# Mutations in an antibody Fv against a DUF4287 domain-containing protein

The target is a DUF4287 domain-containing protein from the FCB group.

Target sequence: MDPLSMEKAMLNNMFEKTGKNIEDWLVLINSCNFFKHGEIVKYLKTKYSLTHGYANLIARKYLANN

Starting Fv, numbered sequentially along each chain: VH: EVKLVESGGGLVQPGGSLSLSCAASGFTFSEFHMTWVRQPPGKALEWLALIMDEDNGGTTEYSASVKGRFTISRDNSQSILYLQMNALRAEDSATYYCTRVDMEKNTSAYWGQGTTLTVSS VL: DIQMTQSPASLSVSVGETVTITCRATKNIRSFLAWYQQKQGRSPQLLVYAADKLVDGVPSRFSGSGSGTQFSLRINSLQSEDFGNYYCQHSYRYPRTFGGGTKLEIK

This is the structural model for those sequences.
């Protein structure tokens, strides 16, 4: 499966796997004062117990749009 | 039940100082960002300051209108939010609200009833 | 800092009418915008967050829309309890400035 198809599948499954869709995660992360990818990933994995794959995807989407 | 109660308002002369406090109950205080918002009589809401939760390092942000004069702080063991106000001016006269940020909404979902400050000669 | 321009400043309308309040940002704030209602002598209450997400318990006659720099709050079939002041606030960056407010009065 190519990277774009894998990302699409993760976005489609995000609510089931994490409890929130991508838009809801972006709102939550925006309440924090993070500017670096590693900070966001660490926060999501530590506080919300996300897998590295989902934490990484959320961090990428947040920083690309901000 | 989430409850926020502001206190410490009153009458102060220009150039004076005053400290406001906000007693919080019904939630784990250290887990939430807290803010101060003010409203002069008959005027719009004005966002003033934020202090972040413990997991975000308790960092602070200020509006330009109060930066350098006001200091937001918190005592997580007592569940109290503070606003130290120095060099007060007539335009600081307002009702001051304590708010709790709902991080999942990234906004002030809970507000106290407010405490009123009047800065007058 | 990002400034929010809210219009109209006031409206006088009858129960049962539909109104739209608008809010404009000086910079692209994506969808990071909230709407609050404040009744006379009361603290503000959150109605909408993230531009179009209704807080649980808020009547479905309220709806938010917009993105980027232009946002609206629509209130269908106004009820007597809907009169009061309405404020937008961006939640994109700090400081999180409010709009100037809209006073909604009964005609």

All structures and changes in binding described here are computational predictions, not laboratory measurements.

## Variant 1: VL S91D

VL S91D, in CDR-L3, leaves predicted affinity about where it was. Serine and aspartate both hydrogen-bond to target N30 through their backbone, which may be why the swap matters little. Elsewhere, VH N106 gains a hydrogen bond to the backbone of target S31, while VL R30 loses its bond to the backbone of target N65. The starting design remains the parent.

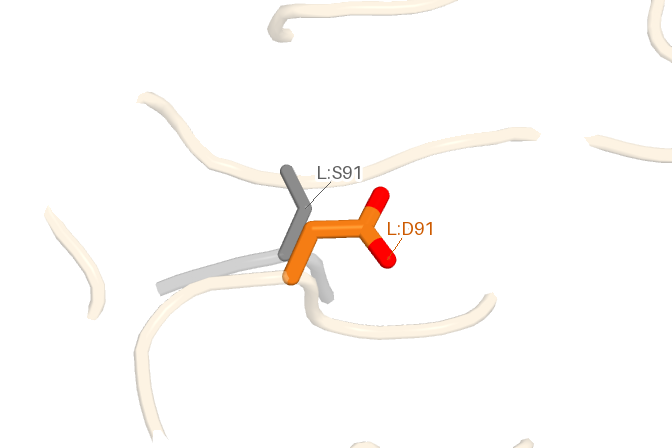
VL S91D, with the old side chain in gray and the new in orange; target residues, blue in close-ups, are too distant to appear here. Only one of the repeated predictions is pictured each time, with dashes for its possible hydrogen bonds; the description keeps to bonds found in a majority of the models.

## Variant 2: VL Y92N

With VL Y92N, also in CDR-L3, the design performs on a par with the parent in silico. The tyrosine's backbone hydrogen-bonds to target N30, whereas the asparagine only grazes that residue. VL R30 picks up target Y62 and VL R93 meets target F35, perhaps offsetting losses that include the salt bridge from VH D53 to target K47. The mutation is not kept.

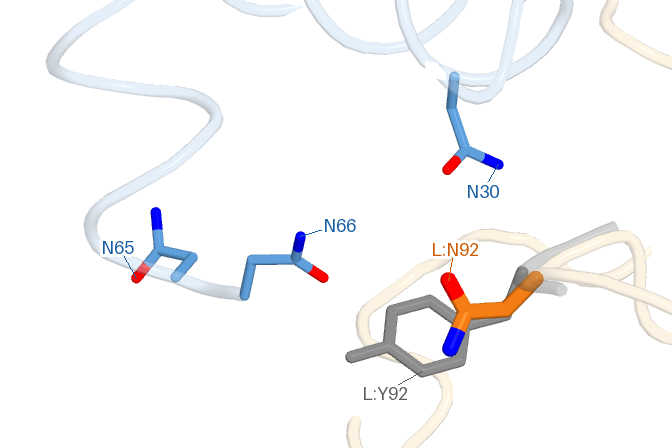
VL Y92N beside target N30, N65 and N66.

## Variant 3: VL F32L and VL S91R

Combining VL F32L with VL S91R is predicted to destabilize the complex severely. In CDR-L1, leucine still rests against target V27 and N30, as phenylalanine does. The arginine loses the backbone hydrogen bond from VL position 91 to target N30, although VL R96 gains a bond to that residue. A smaller packing surface or a poorly accommodated arginine could be responsible, but their effects cannot be separated. Both are discarded.

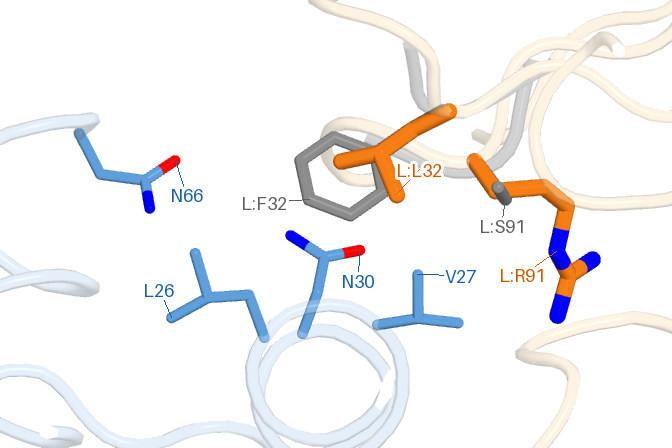
VL F32L and VL S91R with target L26, V27, N30 and N66.

## Variant 4: VH N106R and VL R30M

The variant carrying VH N106R and VL R30M is expected to be a much weaker binder. In the parent, VH N106 in CDR-H3 lies against the helical target residues V27 and S31, and VL R30 in CDR-L1 touches target N65 and hydrogen-bonds to its backbone. The variant cannot be placed reliably on the target, so its contacts are unknown. Arginine may be too long to fit beside the helix, though either mutation could be at fault. The parent is unchanged.

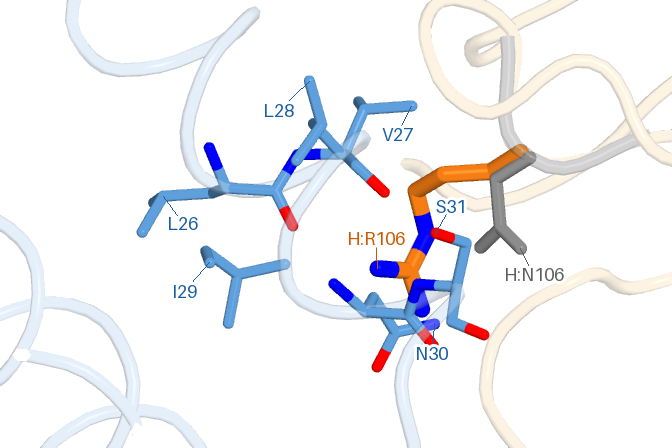
VH N106R, superimposed on the parent's pose, with target residues L26 through S31.

## Variant 5: VH M103L and VL R30N

Predicted affinity rises with VH M103L and VL R30N. In CDR-H3, leucine preserves methionine's packing against target S31, and its backbone now hydrogen-bonds to that serine. In CDR-L1, asparagine gives up arginine's packing against target N65, but keeps the bond to its backbone and adds another to target N66. The new hydrogen bonds plausibly help, although neither mutation can be credited alone. Both are carried forward in the new parent.

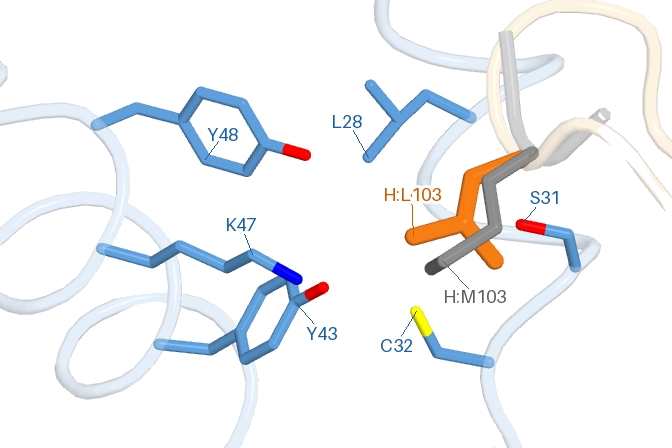
VH M103L among target L28, S31, C32, Y43, K47 and Y48.

## Variant 6: VH H33N

VH H33N, in CDR-H1, underperforms the parent by a wide margin in silico. Histidine and asparagine both hydrogen-bond to the backbone of target S31, and the only loss is indirect: VH N106 no longer sits against target N30. These contacts do not readily explain so large a drop. The histidine stays.

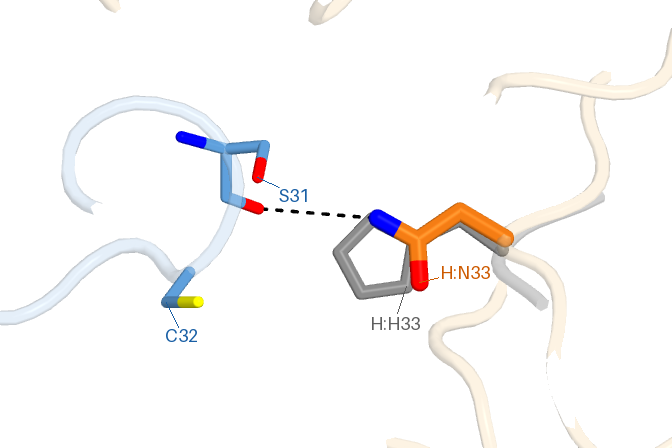
VH H33N next to target S31 and C32.

## Variant 7: VH N56H and VL N30Y

When VH N56H is paired with VL N30Y, predicted affinity falls sharply. In CDR-H2, histidine adds target F34 to the asparagine's contacts with target C32 and Y43. In CDR-L1, tyrosine leans on target N65 but forfeits the hydrogen bonds to target N65 and N66. Other losses include the bond from VL R93 to the backbone of target N66 and the salt bridge from VH D53 to target K47. The lost polar contacts may outweigh the added packing, and the pair is not adopted.

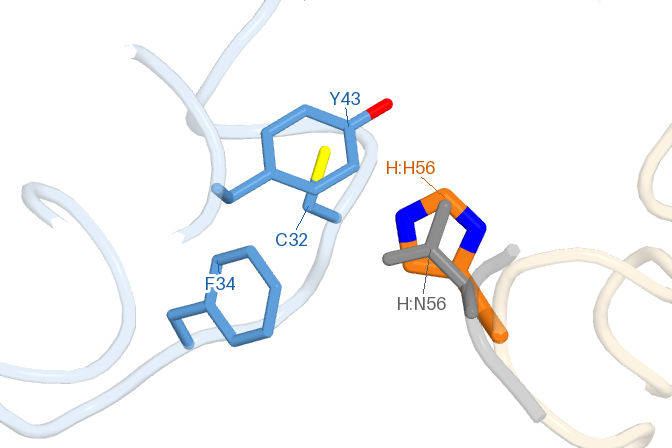
VH N56H with target C32, F34 and Y43.

## Variant 8: VH E104M and VH N106M

Together, VH E104M and VH N106M are predicted to destabilize the complex greatly. In the parent's CDR-H3, E104 forms a salt bridge with target K20, while N106 fits against target V27, N30 and S31 and hydrogen-bonds to target N30. Methionine offers neither the charge nor the amide for this chemistry. That is a plausible cause, but no trustworthy structure of the complex emerges to support it. Neither mutation is retained.

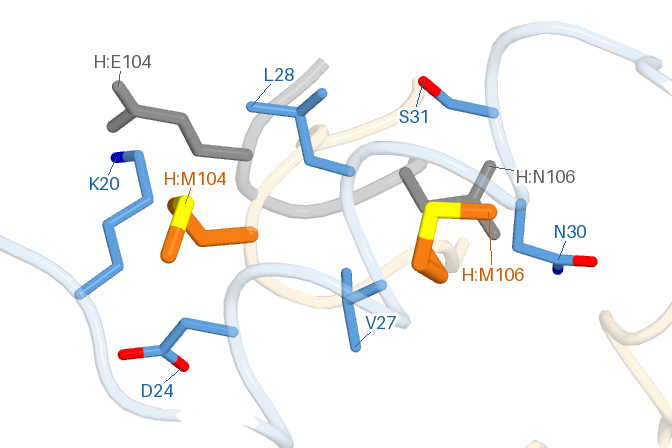
VH E104M and VH N106M with target K20, D24, V27, L28, N30 and S31.

## Variant 9: VH L103R and VL F32R

A far weaker binder is expected from VH L103R plus VL F32R. The parent's leucine covers target S31 and its phenylalanine covers target V27 and N30, all on the same helix. The variant's binding geometry is too uncertain to assign contacts. Long, charged side chains probably suit this uncharged patch poorly, though the share of each is unknown. The parent stands.

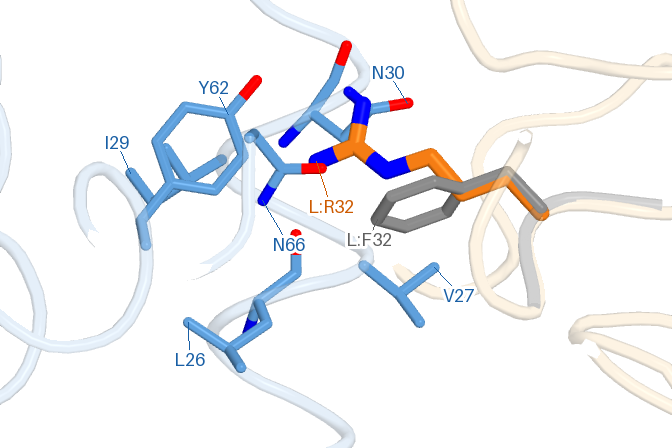
VL F32R, overlaid on the parent's pose, with target L26, V27, I29, N30, Y62 and N66.

## Variant 10: VH L103D

VH L103D makes predicted affinity fall steeply. The leucine's packing against target S31 gives way to contact with target L28, hydrogen bonds to target S31, Y43 and Y48, and a salt bridge with target K47. Meanwhile, VH D55 loses its own bridge to that lysine. Stripping water from a carboxylate is costly, and the new bonds may not repay that cost at a position that accommodates methionine and leucine. Leucine is retained.

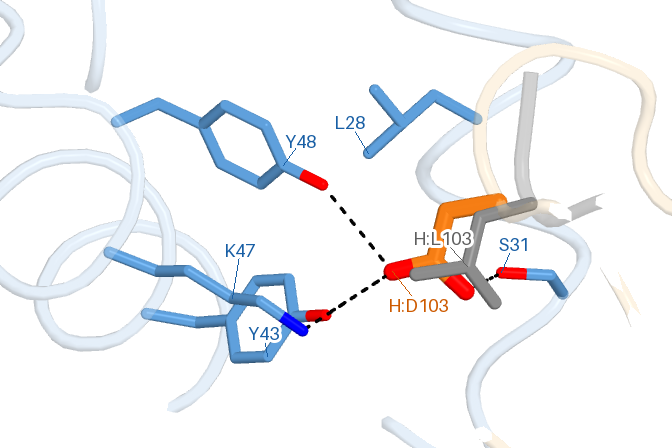
VH L103D among target L28, S31, Y43, K47 and Y48.

## Variant 11: VH N56H

On its own, VH N56H outperforms the parent in silico. The histidine again keeps target C32 and Y43 and reaches target F34, suggesting that a ring suits this aromatic patch. VH N106 also gains a hydrogen bond to target S31. The improvement comes despite the loss of the salt bridge from VH D53 to target K47 and the approach of VL D52 to the similarly charged target E23.

This variant becomes the parent. It differs from variant 7 only at VL position 30, which points to VL N30Y as the damaging mutation in that pair.

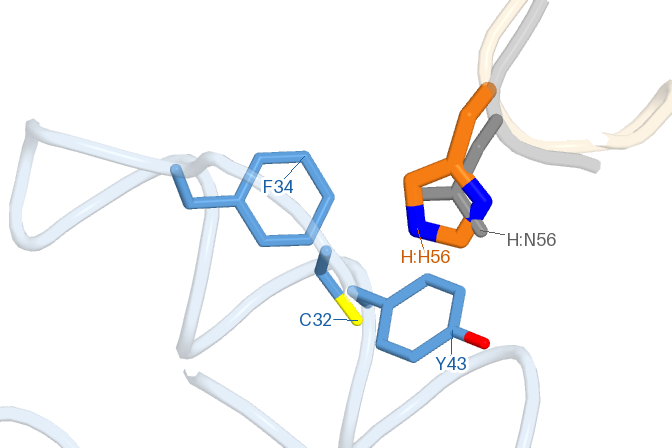
VH N56H alongside target C32, F34 and Y43.

## Variant 12: VH K105Y

VH K105Y, in CDR-H3, has no clear effect on the predicted stability of the complex. Lysine and tyrosine each only brush target V27, so neither seems to contribute much, even though the neighbouring residues in the loop engage the target directly. The parent keeps its lysine.

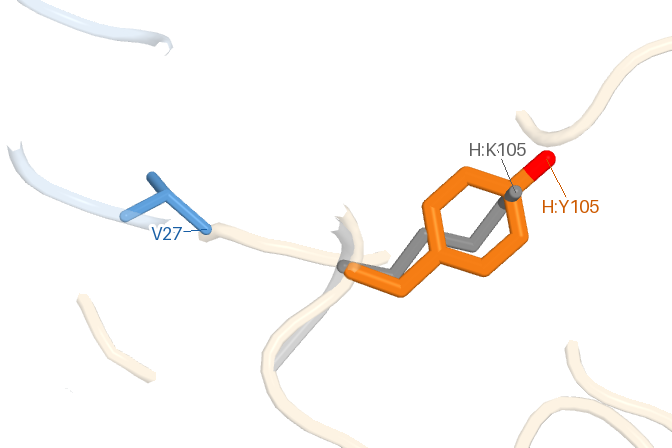
VH K105Y near target V27.

## Variant 13: VL R93Q

With VL R93Q, in CDR-L3, the Fv is expected to be a much weaker binder. Arginine lies against target F35 and hydrogen-bonds to the backbone of target N66, whereas glutamine makes no lasting contact. VL N30 also loses its bond to target N66, and a new salt bridge from VL K53 to target D24 evidently does not compensate. Arginine's reach, and perhaps its charge, appears to help hold the end of the target chain. The mutation is dropped.

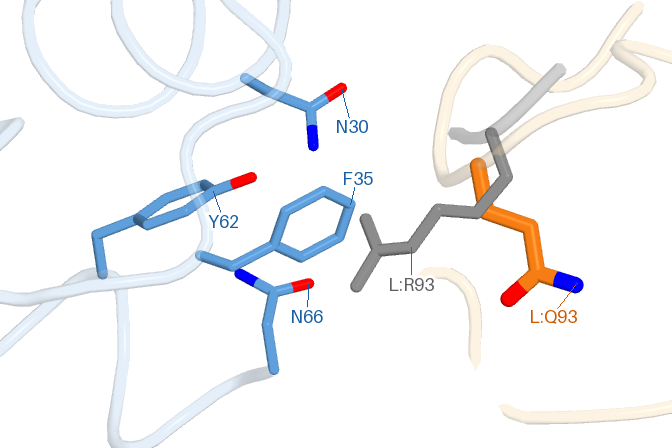
VL R93Q with target N30, F35, Y62 and N66.

## Variant 14: VH D55R

VH D55R, in CDR-H2, is predicted to destabilize the complex. Aspartate forms a salt bridge with target K47. Arginine instead lies along target Y43 and K47, bringing positive charges together. Trading attraction for repulsion probably costs more than the extra packing returns, and the aspartate stays.

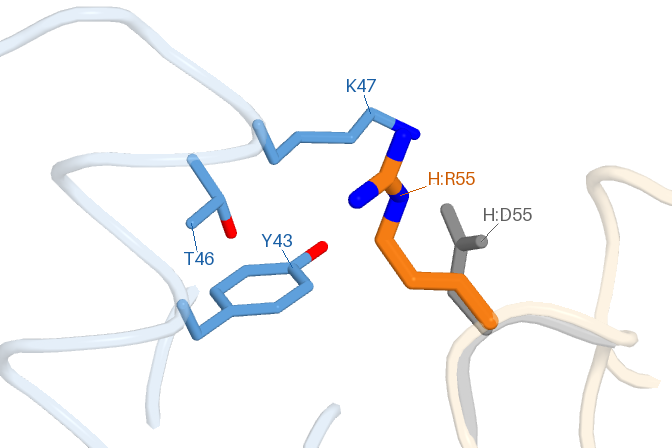
VH D55R beside target Y43, T46 and K47.

## Variant 15: VL F32Q

In silico, VL F32Q underperforms the parent. Glutamine maintains the contact with target N30 but loses the one phenylalanine makes with target V27. The hydrogen bond from VH N106 to target S31 also disappears, as does the packing of VL Y92 against target N66. A broad hydrophobic ring seems to cover this helix better, which is consistent with the paired mutations in variants 3 and 9. Phenylalanine is kept.

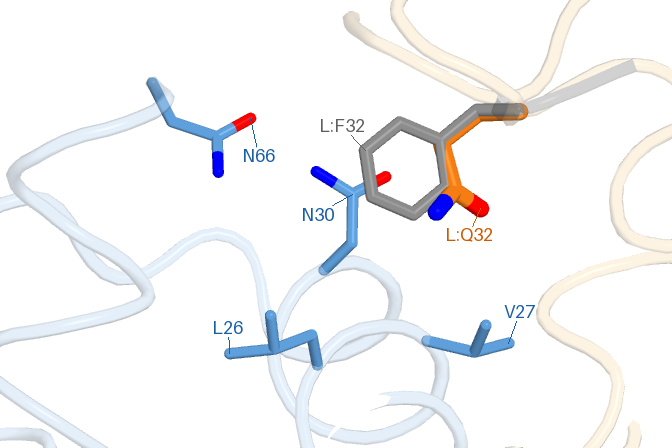
VL F32Q with target L26, V27, N30 and N66.

## Variant 16: VH V101F

With VH V101F, in CDR-H3, predicted affinity rises. Valine has no consistent contact with the target, while the larger phenylalanine reaches target S31. VH N106 stops packing against that serine but still hydrogen-bonds to it. The ring probably fills space that valine leaves open, and the mutation is carried forward.

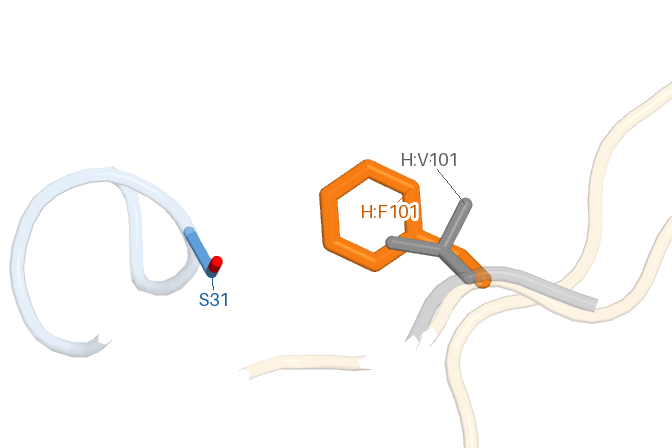
VH V101F next to target S31.

## The design with VH N56H, V101F and M103L and VL R30N

Variant 16 is the best design overall. It is expected to be a much stronger binder than the starting Fv, and its interface is modelled with confidence.

Final sequence: VH: EVKLVESGGGLVQPGGSLSLSCAASGFTFSEFHMTWVRQPPGKALEWLALIMDEDHGGTTEYSASVKGRFTISRDNSQSILYLQMNALRAEDSATYYCTRFDLEKNTSAYWGQGTTLTVSS VL: DIQMTQSPASLSVSVGETVTITCRATKNINSFLAWYQQKQGRSPQLLVYAADKLVDGVPSRFSGSGSGTQFSLRINSLQSEDFGNYYCQHSYRYPRTFGGGTKLEIK

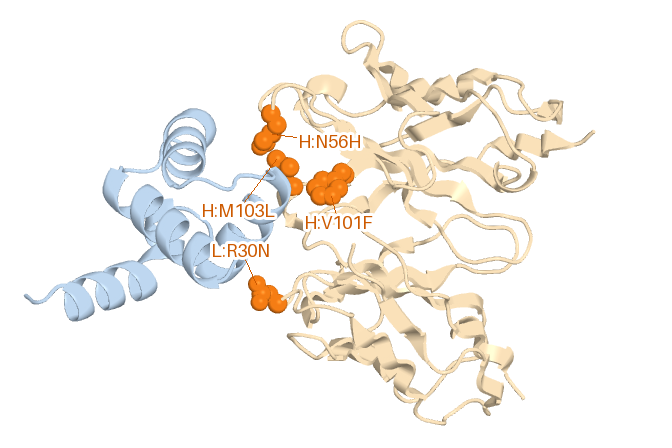
The final complex, with the target in pale blue, the Fv in pale orange and the side chains that differ from the start as orange spheres.

## What the predictions favor against this target

At the centre of the site, the predictions favor close, uncharged packing on the helix bearing target V27, N30 and S31. This comes from aromatic rings at VL 32 and VH 101, a hydrophobic side chain such as leucine at VH 103, and a compact amide at VH 106. VH H33 and VL R96 hydrogen-bond to the helix backbone, and asparagine is a poor substitute for that histidine.

Around the centre, they favor histidine at VH 56 against target C32, F34 and Y43, and an acid at VH 55 opposite target K47. VH E104 similarly pairs with target K20, though its contribution is not isolated. At the target's C-terminal end, the preferred design has a hydrogen-bonding asparagine at VL 30 and a long arginine at VL 93, which also reaches target F35.

The predictions argue against charge at VH 103, a positive residue at VH 55, tyrosine at VL 30, glutamine at VL 93 and loss of the ring at VL 32. Long side chains at VH 106 and arginine at VL 91 are also suspect, but only on the evidence of paired mutations. Added contacts seem most useful when they extend packing without burying a charge or setting one against target K47's own positive charge.